Replacements in an antibody Fv modeled against a Mirini MATH domain-containing protein

The target was a MATH domain-containing protein from Mirini: MEFLDYTWILTSKDLVESNQTLRSLSFRADTHGNLNATWFLKLYPKGHEGAEEGFCPIYLMCEETNIYPLEVSYFFTLTNRNAPENIVAKDTNVFEAGRGWGTQKLIELPRVLNPENGFLQRGRIYIKTELSYTLQKQTKWPVRPTAT

The starting Fv, with heavy chain (HC) and light chain (LC) each numbered sequentially, was: VH: DVQLQESGPSLVKPSQTLSLTCSVTGDSFDSDFVSWIRKFPGNRLEYMGYVLDRGKTYYNPSLKSRISITRDTSKNQYYLDLNSVTTEDTATYYCANLAGDYWGQGTLVTVSA VL: DIVLTQSPATLSVTPGNSVSLSCRASQSVRSGLHWYQQKSHESPRLLIKAASQSVSGIPSRFSGSGSGTDFTLSINSVETEDFGMYFCQQPSSLPRTFGGGTKLEIK

Modelled complex:
């Protein structure tokens, strides 16, 4: 089982003033010989069609992978100054390159922008993403790709 | 609800460059990764290549260095250029998202003198 | 390149009967195999992903099975709208490749 975490740091300005989606830097786990996958986060500061009003949807995107199907358990944590007040969303889904999965209810913009609620820390918002995966093995098949 | 649509010439002369545009409409993370696929006469499908959301590309080696896939993020458009075409490049050309959920209608391109 | 071999090339069936379509890979793709339908004058439509996973909006009469090198698409009680071409496709190894297709036609 492989683990990866990544923290995306945003300002309140990023959330309020962006008219387009926000993309994190790409990140990858150096898995020792098994999985080689590249990820990024995508956030909609203004929402998207079908999203709940007042929320900023966030998605874990698979940019590249050498293994398919790739089943990943992921956690998004919106960090609060007071740890029990962290907001967590979690799920498990199958990824391939170009596939994203996420949540529409992690970041409620009015709540996050109010400094009294504890999510703004020195003008910044911290979104921690944790990934873990388990390869689905076939007893007769290789666990890594043989592609050229 | 994502929609893709191919556009470009339906007739191209041998040795010229085939240039097609894929226009993507709809608000989705699903459409940032675009691939080009073609279907030859006789129902054979070939995966030509794709472009990632930051412009990195993968091309089928069968197309060697003749293929180029690019994007214009401001227009949400993706471009296929295939150089030095021959009659063997006559096919219906499709754009699709990389995961394969959304396909354009396809456009027939005939390469003929 | 991973070669996907589909059989039979043509399958004639009376509506209401069930059929199975075969796809064999030249090397293991684990469960990384998609099935597409393409009717005349239409774009391909994703039916089954990752060998056996359902796709939203696809009738339940379509199901997939297999892993490694041998895969099957099953259609229970074929309907008249099901006639057309069926392709398997592997996304696991570059270049991505398609099978040669099976034509499903009315008997």
């Amino acid at each position: 089982m492989e683990f990866l975490d990544y923290t995306w740091i945003l300002t309140s300005k990023d959330l309020v003033e962006s008219n387009q989606t926000l993309r994190s830097l790409s990140f990858r786990a150096d898995t020792h010989g098994n999985l080689n996958a590249t990820w990024f986060l995508k956030l909609y500061p203004k929402g998207h069609e079908g999203a709940e009003e007042g929320f900023c949807p966030i998605y874990l995107m698979c940019e590249e992978t050498n293994i398919y199907p790739l089943e990943v358990s992921y956690f998004f944590t919106l960090t609060n100054r007071n740890a029990p007040e962290n907001i967590v969303a979690k799920d498990t889904n199958v990824f391939e390159a170009g596939r994203g999965w996420g949540t529409q209810k992690l970041i409620e913009l009015p709540r996050v922008l109010n400094p009294e609620n504890g999510f703004l820390q020195r003008g910044r918002i911290y979104i921690k993403t944790e990934l873990s995966y388990t390869l689905q093995k076939q007893t007769k098949w290789p666990v890594r790709p043989t592609a050229t | 609800d994502v929609q893709l649509q191919e556009s470009g010439p339906s007739l191209v002369k041998p040795s010229q460059t085939l240039s097609l545009t894929c226009s993507v409409t709809g608000d989705s993370f699903d459409s940032d990764f675009v691939s080009w696929i073609r279907k030859f006469p006789g129902n054979r499908l070939e995966y030509m290549g794709y472009v990632l959301d930051r412009g990195k590309t993968y091309y089928n080696p069968s197309l060697k260095s003749r293929i180029s896939i690019t994007r214009d993020t401001s227009k949400n458009q993706y471009y296929l250029d295939l150089n030095s075409v021959t009659t063997e490049d006559t096919a219906t050309y499709y754009c699709a998202n990389l995961a394969g959920d959304y396909w354009g209608q396809g456009t027939l391109v005939t390469v003929s003198a | 390149d991973i070669v996907l071999t589909q059989s039979p090339a043509t399958l004639s069936v009376t509506p209401g009967n069930s059929v199975s379509l075969s796809c064999r890979a030249s090397q293991s793709v684990r469960s990384g195999l998609h099935w597409y339908q393409q009717k005349s004058h239409e774009s391909p439509r994703l039916l089954i992903k990752a060998a056996s996973q359902s796709v939203s909006g696809i009738p339940s009469r379509f199901s997939g099975s297999g892993s490694g090198t041998d895969f099957t698409l099953s259609i229970n009680s074929v309907e008249t709208e099901d006639f057309g071409m069926y392709f398997c496709q592997q996304p696991s190894s570059l270049p991505r490749t398609f099978g040669g297709g099976t034509k499903l036609e009315i008997k």

All structures and binding outcomes here are predictions from modeled complexes, not measurements.

The first mutant combined HC D27->L and LC S92->L. The aspartate had rested against target H48, and the serine had grazed target N66 and Y68. The predicted interface was far less stable than that of the starting Fv, which remained the reference. No reliable complex emerged, so the cost of either leucine was unclear.

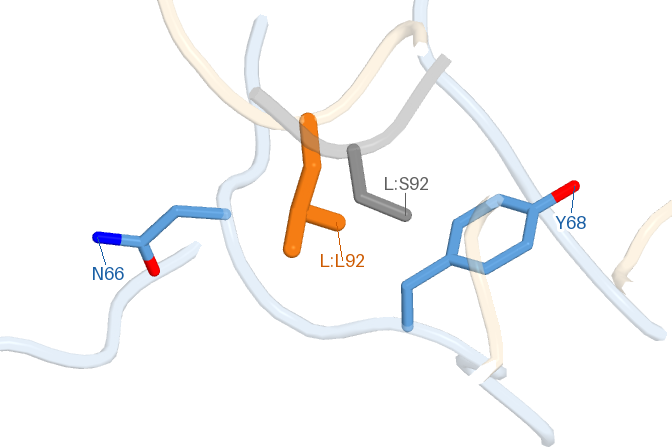
LC S92->L near target N66 and Y68, with the old side chain gray, the new one orange and target residues blue. These views use one predicted model apiece and draw its polar contacts as dashes; the description keeps to bonds found in a majority of the models.

Next came HC L52->N and LC S31->R, where the leucine had lain against target E63 and E64 and the serine against target P69. This was predicted to be a much tighter binder and became the reference. HC N52 only brushed target E63, while LC R31 kept the proline contact. A polar residue may suit the two glutamates better than leucine, but the contacts did not explain so large a gain.

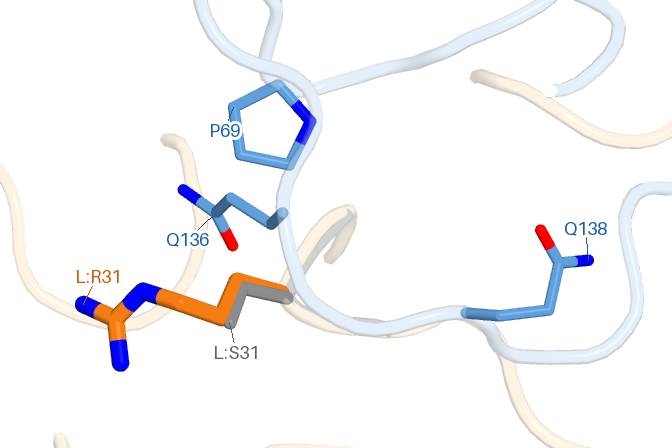
LC S31->R with target P69, Q136 and Q138.

HC F33->A was then tried with LC R31->K and LC G32->R. The phenylalanine had met target F40, E63 and G98, the arginine had met P69, and the glycine had skimmed Y68 and P69. Predicted association was strongly disfavored relative to the reference, with no dependable binding arrangement. An arginine in place of glycine might have crowded the target loop, though no replacement was isolated.

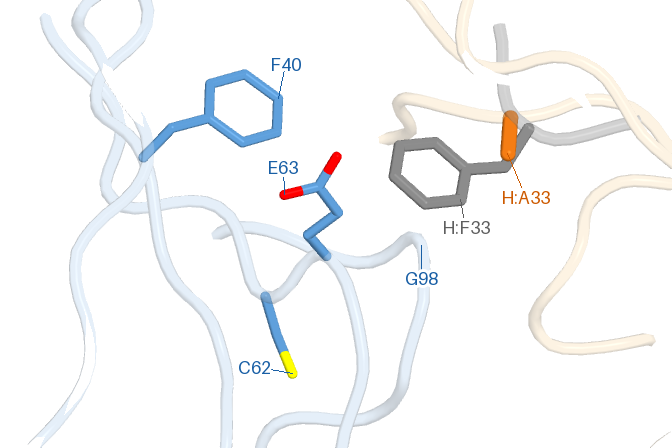
HC F33->A with target F40, C62, E63 and G98.

Another mutant carried HC F29->V, HC D53->F and HC R54->S. HC F29 had covered target Y44, Y59, M61 and G100, with backbone hydrogen bonds to K42 and Y44. HC D53 had paired with target R23, touched F40 and sat near the like-charged E63, while HC R54 had lain against R23 and hydrogen-bonded to S26. The mutant was likely to bind about as well as the reference, which was retained. The Fv shifted, and the valine kept most of the old contacts but lost target Y44. HC F53 met target R23 and F40, HC S54 bonded to E63, and HC D30 gained R99 and G100. Gains and losses apparently balanced.

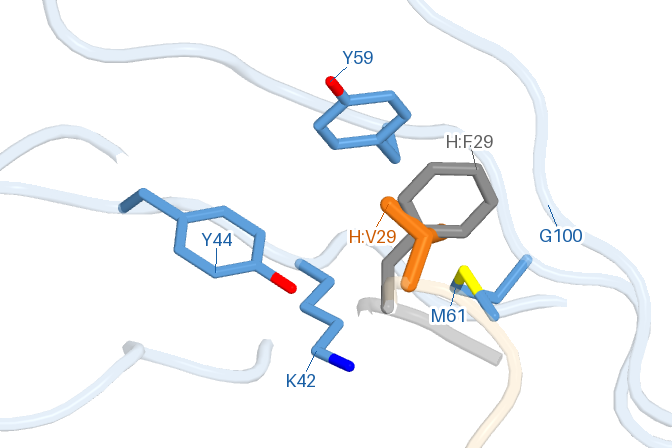
HC F29->V with target K42, Y44, Y59, M61 and G100.

HC D53->F, again removing the salt bridge to target R23, was paired with LC L94->R, whose leucine had just reached target P145. The result was a predicted decline in binding. HC F53 settled against target R23 and F40, and HC D32 took over the salt bridge, but HC R54 lost its contact with R23. LC R94 only grazed target E64, so it may have added charge without a firm partner.

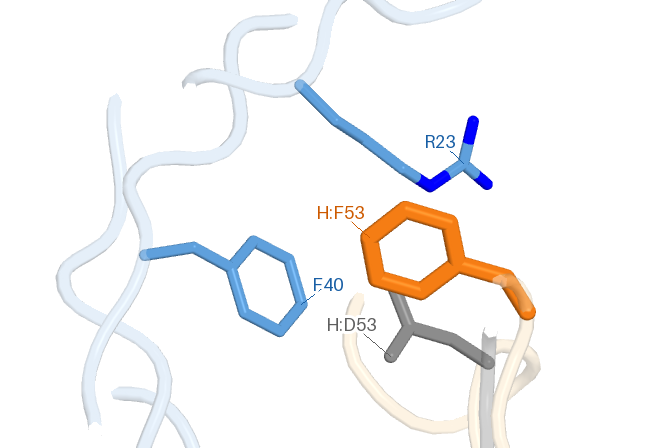
HC D53->F with target R23 and F40.

The following mutant held HC L98->I, LC S28->N and LC P91->G. The leucine had touched target A97 and the proline target Y68, while the serine had no lasting contact. The modeled interface was much less stable. HC I98 reached target A97 and G98, and LC N28 stayed clear. LC G91 hardly met target Y68, LC A50 lost that ring, and LC H34 lost its hydrogen bond to target E96. Removing the proline plausibly loosened the seat for the tyrosine.

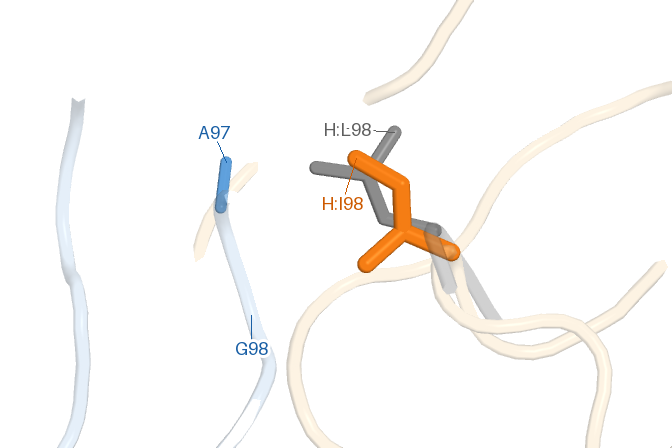
HC L98->I with target A97 and G98.

HC F29->V and HC D53->F were then tested alone, replacing the ring on the target Y59 and M61 patch and the acid paired with target R23. The model gave a tighter binder, which became the reference. HC V29 held target Y44, Y59, M61 and G100, and HC F53 met R23, F40 and E63. HC D30 engaged target R99 and the G100 backbone, and HC D32 paired with R23. Valine seemed large enough for its patch, and phenylalanine probably helped by removing an acid beside target E63. This mutant differed from the earlier triple only in keeping HC R54, so arginine was preferable to serine in this setting.

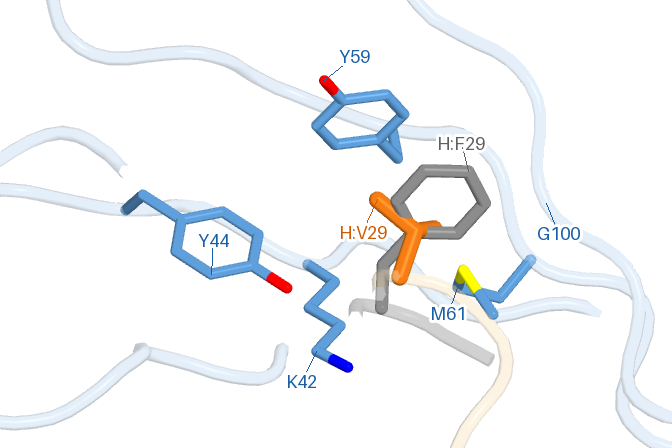
HC F29->V with target K42, Y44, Y59, M61 and G100.

HC R54->Q came with LC H34->Y. The arginine now bonded to target S26 and formed a salt bridge with E63, and the histidine bonded to target E96. Association was computed to be heavily disfavored. The Fv moved, leaving HC Q54 in faint contact with target S24 and S26, and LC Y34 with E96. Losing polar anchors on both chains was the likely cause.

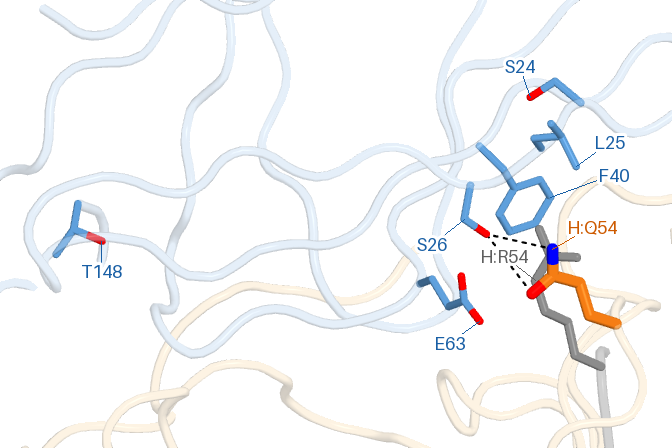
HC R54->Q with target S24, S26, F40 and E63.

HC V29->E and HC R54->S replaced the valine on target Y44, Y59, M61 and G100 and the arginine holding target S26 and E63. The mutant was expected to bind far less avidly. HC S54 scarcely reached target E63, and HC E29 lay against Y59, M61 and G100. Serine had already cost something here, and burying a carboxylate on that largely nonpolar patch probably cost more.

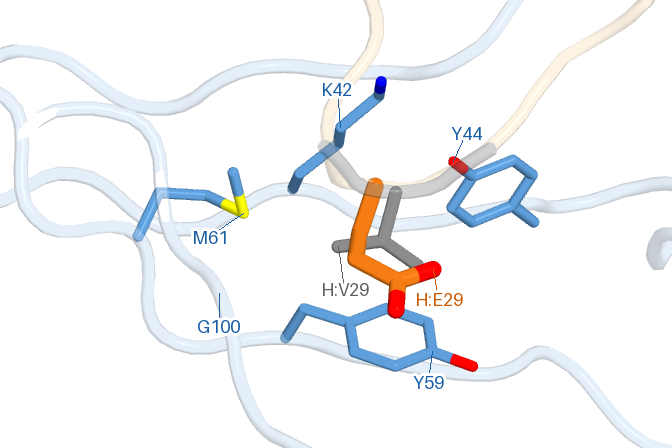
HC V29->E with target K42, Y44, Y59, M61 and G100.

HC F53->W, HC L98->I and LC R30->Y followed. The old residues had touched, respectively, target R23, F40 and E63, target A97, and, lightly, target I67 and Y68. Predicted binding fell steeply, and the Fv docked in a different way. HC W53 lay on target D5, K128 and E130, LC Y30 met S26, T38, E63 and E64, and HC I98 had no stable partner. The larger rings may not have fitted the original site.

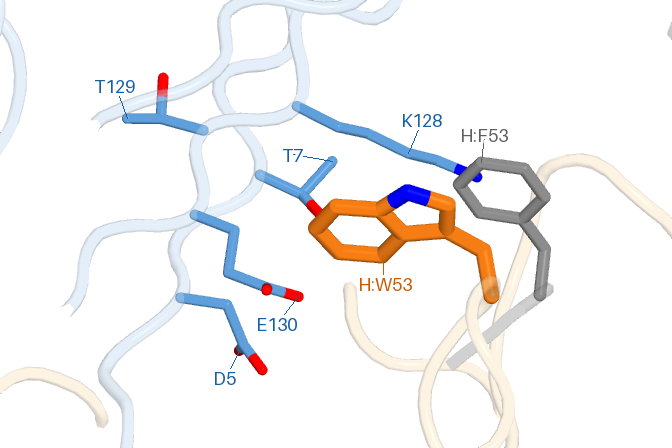
HC F53->W with target D5, K128 and E130, the old binder overlaid on the new pose.

The next mutant brought together HC F33->A, HC R54->S and LC L94->R. The phenylalanine had contacted target F40, E63 and G98, the arginine target S26 and E63, and the leucine nothing consistently. The interface was predicted to be more stable, and this became the reference. HC A33 just reached target G98, HC S54 bonded to R23 and E63, and LC R94 formed a salt bridge with E64. HC Y50 and HC N52 also bonded to target E64, while the salt bridges from HC K56 to target E64 and HC D32 to target R23 disappeared. HC F53 now spread across target F40, M61, C62, E63 and G98, perhaps using room vacated by HC F33. Each replacement had appeared in a poorer mutant, so the benefit seemed to depend on context.

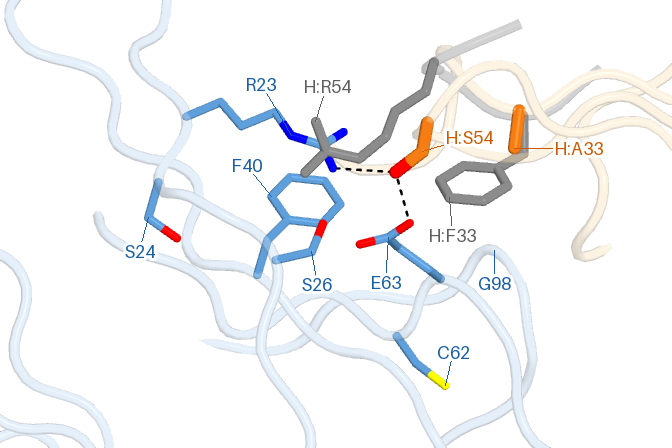
HC R54->S and HC F33->A with target R23, F40, E63 and G98.

HC F53->R and LC R94->G removed that broadly engaged ring and the salt bridge to target E64. The prediction was a looser binder than the reference. HC R53 paired with target E63, bonded to S24 and S26 and still touched F40, but LC G94 made no lasting contact. The new polar bonds apparently did not repay the lost nonpolar contact and the lost bridge.

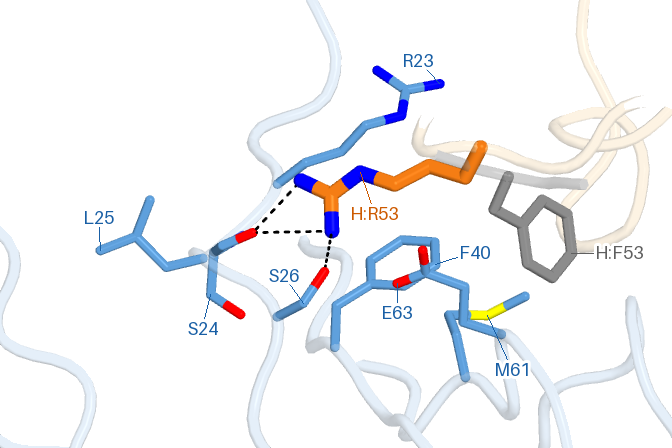
HC F53->R with target R23, S24, S26, F40, M61 and E63.

HC N52->D and HC F53->T altered the asparagine bonded to target E64 and the ring spanning target F40, M61 and their neighbors. Modeled association was disfavored. HC D52 put a negative charge beside target E64, and HC T53 retained only F40 and a backbone bond to R23. HC S54 also lost its bond to target E63. Repulsion and a poorly filled surface probably both contributed.

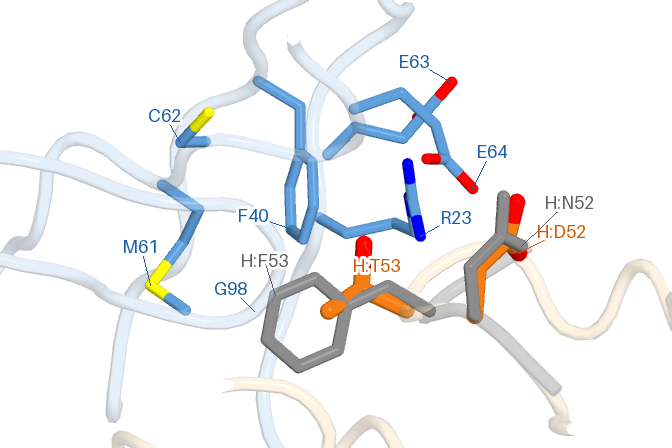
HC F53->T and HC N52->D with target R23, F40, M61, E63 and E64.

HC S54->D was combined with HC A99->Q. The serine had bonded to target R23 and E63, and the alanine had sat lightly along target E96 to R99. The mutant was likely to bind much less avidly, and no credible complex was obtained. Aspartate could have repelled target E63, and glutamine may have lacked room.

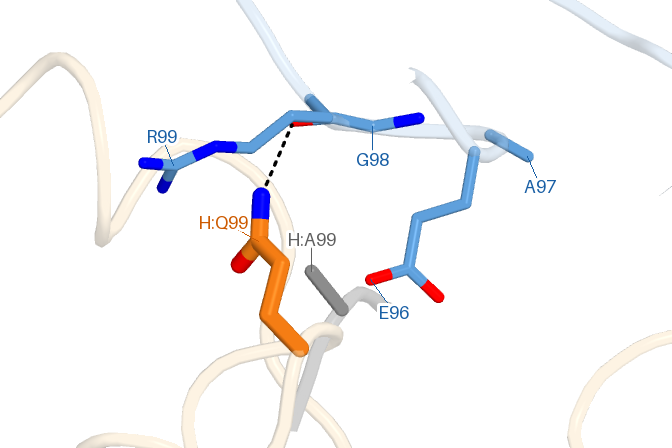
HC A99->Q with target E96, A97, G98 and R99.

HC N52->G and LC Q53->T removed a hydrogen bond to target E64 and a glancing contact with target V94. Binding declined in the model. HC G52 only brushed target E63, LC T53 had no steady partner, and HC Y50 and HC Y58 no longer lay against target E64. This suggested that the asparagine helped organize the residues around that glutamate.

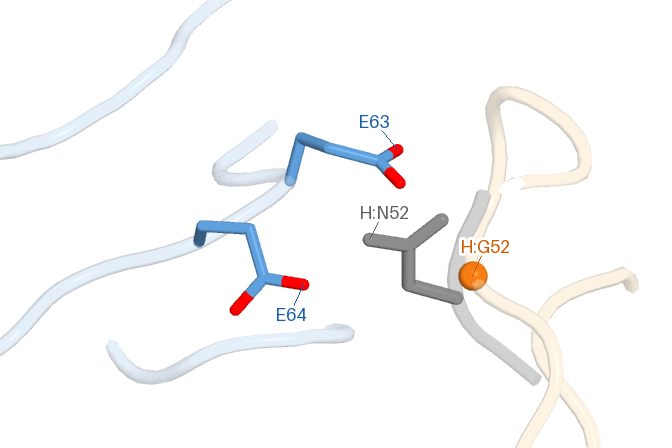
HC N52->G with target E63 and E64.

In HC S28->L with HC Y50->W, the serine had grazed target K42 and Y44, and the tyrosine had both flanked and hydrogen-bonded to target E64. The predicted interface was far less stable, with no trustworthy placement of the Fv. Tryptophan lacks the hydroxyl and adds bulk, which could have disturbed the site, but the leucine may have shared the blame.

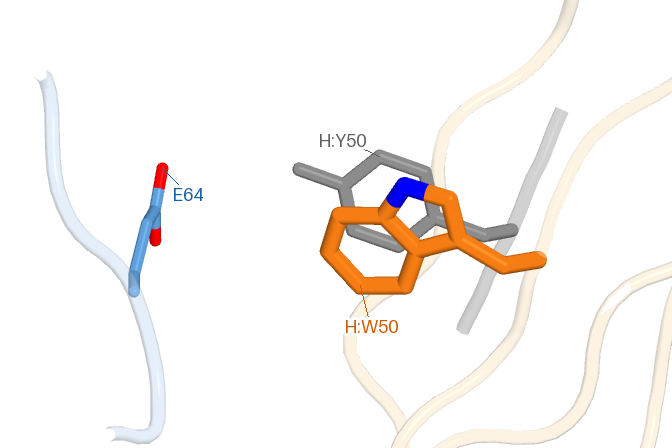
HC Y50->W with target E64.

HC S54->D was also paired with LC R31->L, replacing the serine bonded to target R23 and E63 and the arginine against target P69. This was predicted to be a much looser binder, and no well-defined complex formed. Both mutants with HC D54 fared this way, consistent with repulsion from target E63, although the aspartate was never tested alone.

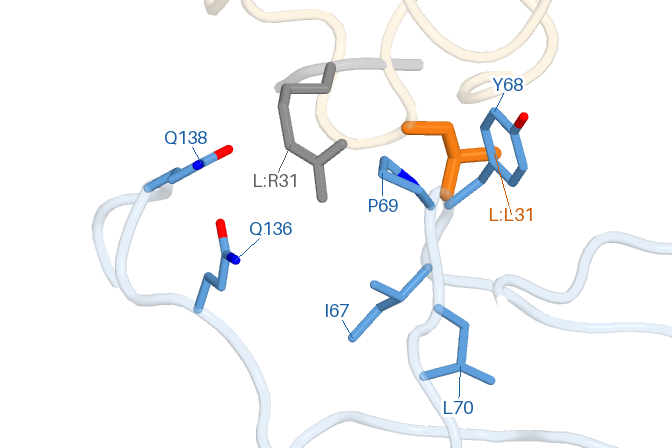
LC R31->L with target I67, Y68, P69, Q136 and Q138, the mutant overlaid on the earlier design's pose.

The best design overall carried HC F29->V, HC F33->A, HC L52->N, HC D53->F, HC R54->S, LC S31->R and LC L94->R. It was predicted to bind far better than the starting Fv, through a confidently modeled interface.

Its sequence was: VH: DVQLQESGPSLVKPSQTLSLTCSVTGDSVDSDAVSWIRKFPGNRLEYMGYVNFSGKTYYNPSLKSRISITRDTSKNQYYLDLNSVTTEDTATYYCANLAGDYWGQGTLVTVSA VL: DIVLTQSPATLSVTPGNSVSLSCRASQSVRRGLHWYQQKSHESPRLLIKAASQSVSGIPSRFSGSGSGTDFTLSINSVETEDFGMYFCQQPSSRPRTFGGGTKLEIK

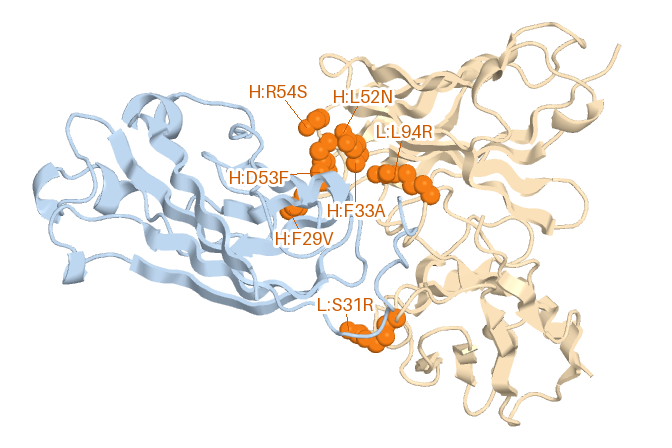
The whole final complex, with the target pale blue, the binder pale orange and side chains that differ from the start as orange spheres.

Taken together, the predictions favored nonpolar side chains on the target's strands: valine at HC 29 against Y59, M61 and G100, phenylalanine at HC 53 over F40 and M61, with alanine at HC 33 in that setting, and leucine at HC 98 against A97 and G98. Target E63 and E64 were best met by hydrogen-bond donors and a positive charge, supplied by HC Y50, HC N52, HC S54 and LC R94. The best design placed its acids opposite bases, with HC D32 at target K42 and HC D30 and HC D101 at target R99. On the light chain, the models favored keeping LC H34, LC A50 and LC P91 around target Y68, the histidine's bond to target E96, and LC R31 against target P69.

The predictions argued against acids at HC 29, 52 and 54, tryptophan at HC 50 or 53, and glycine at HC 52, LC 91 or LC 94. These replacements were all tested in combination, so the case against any single one remained an inference.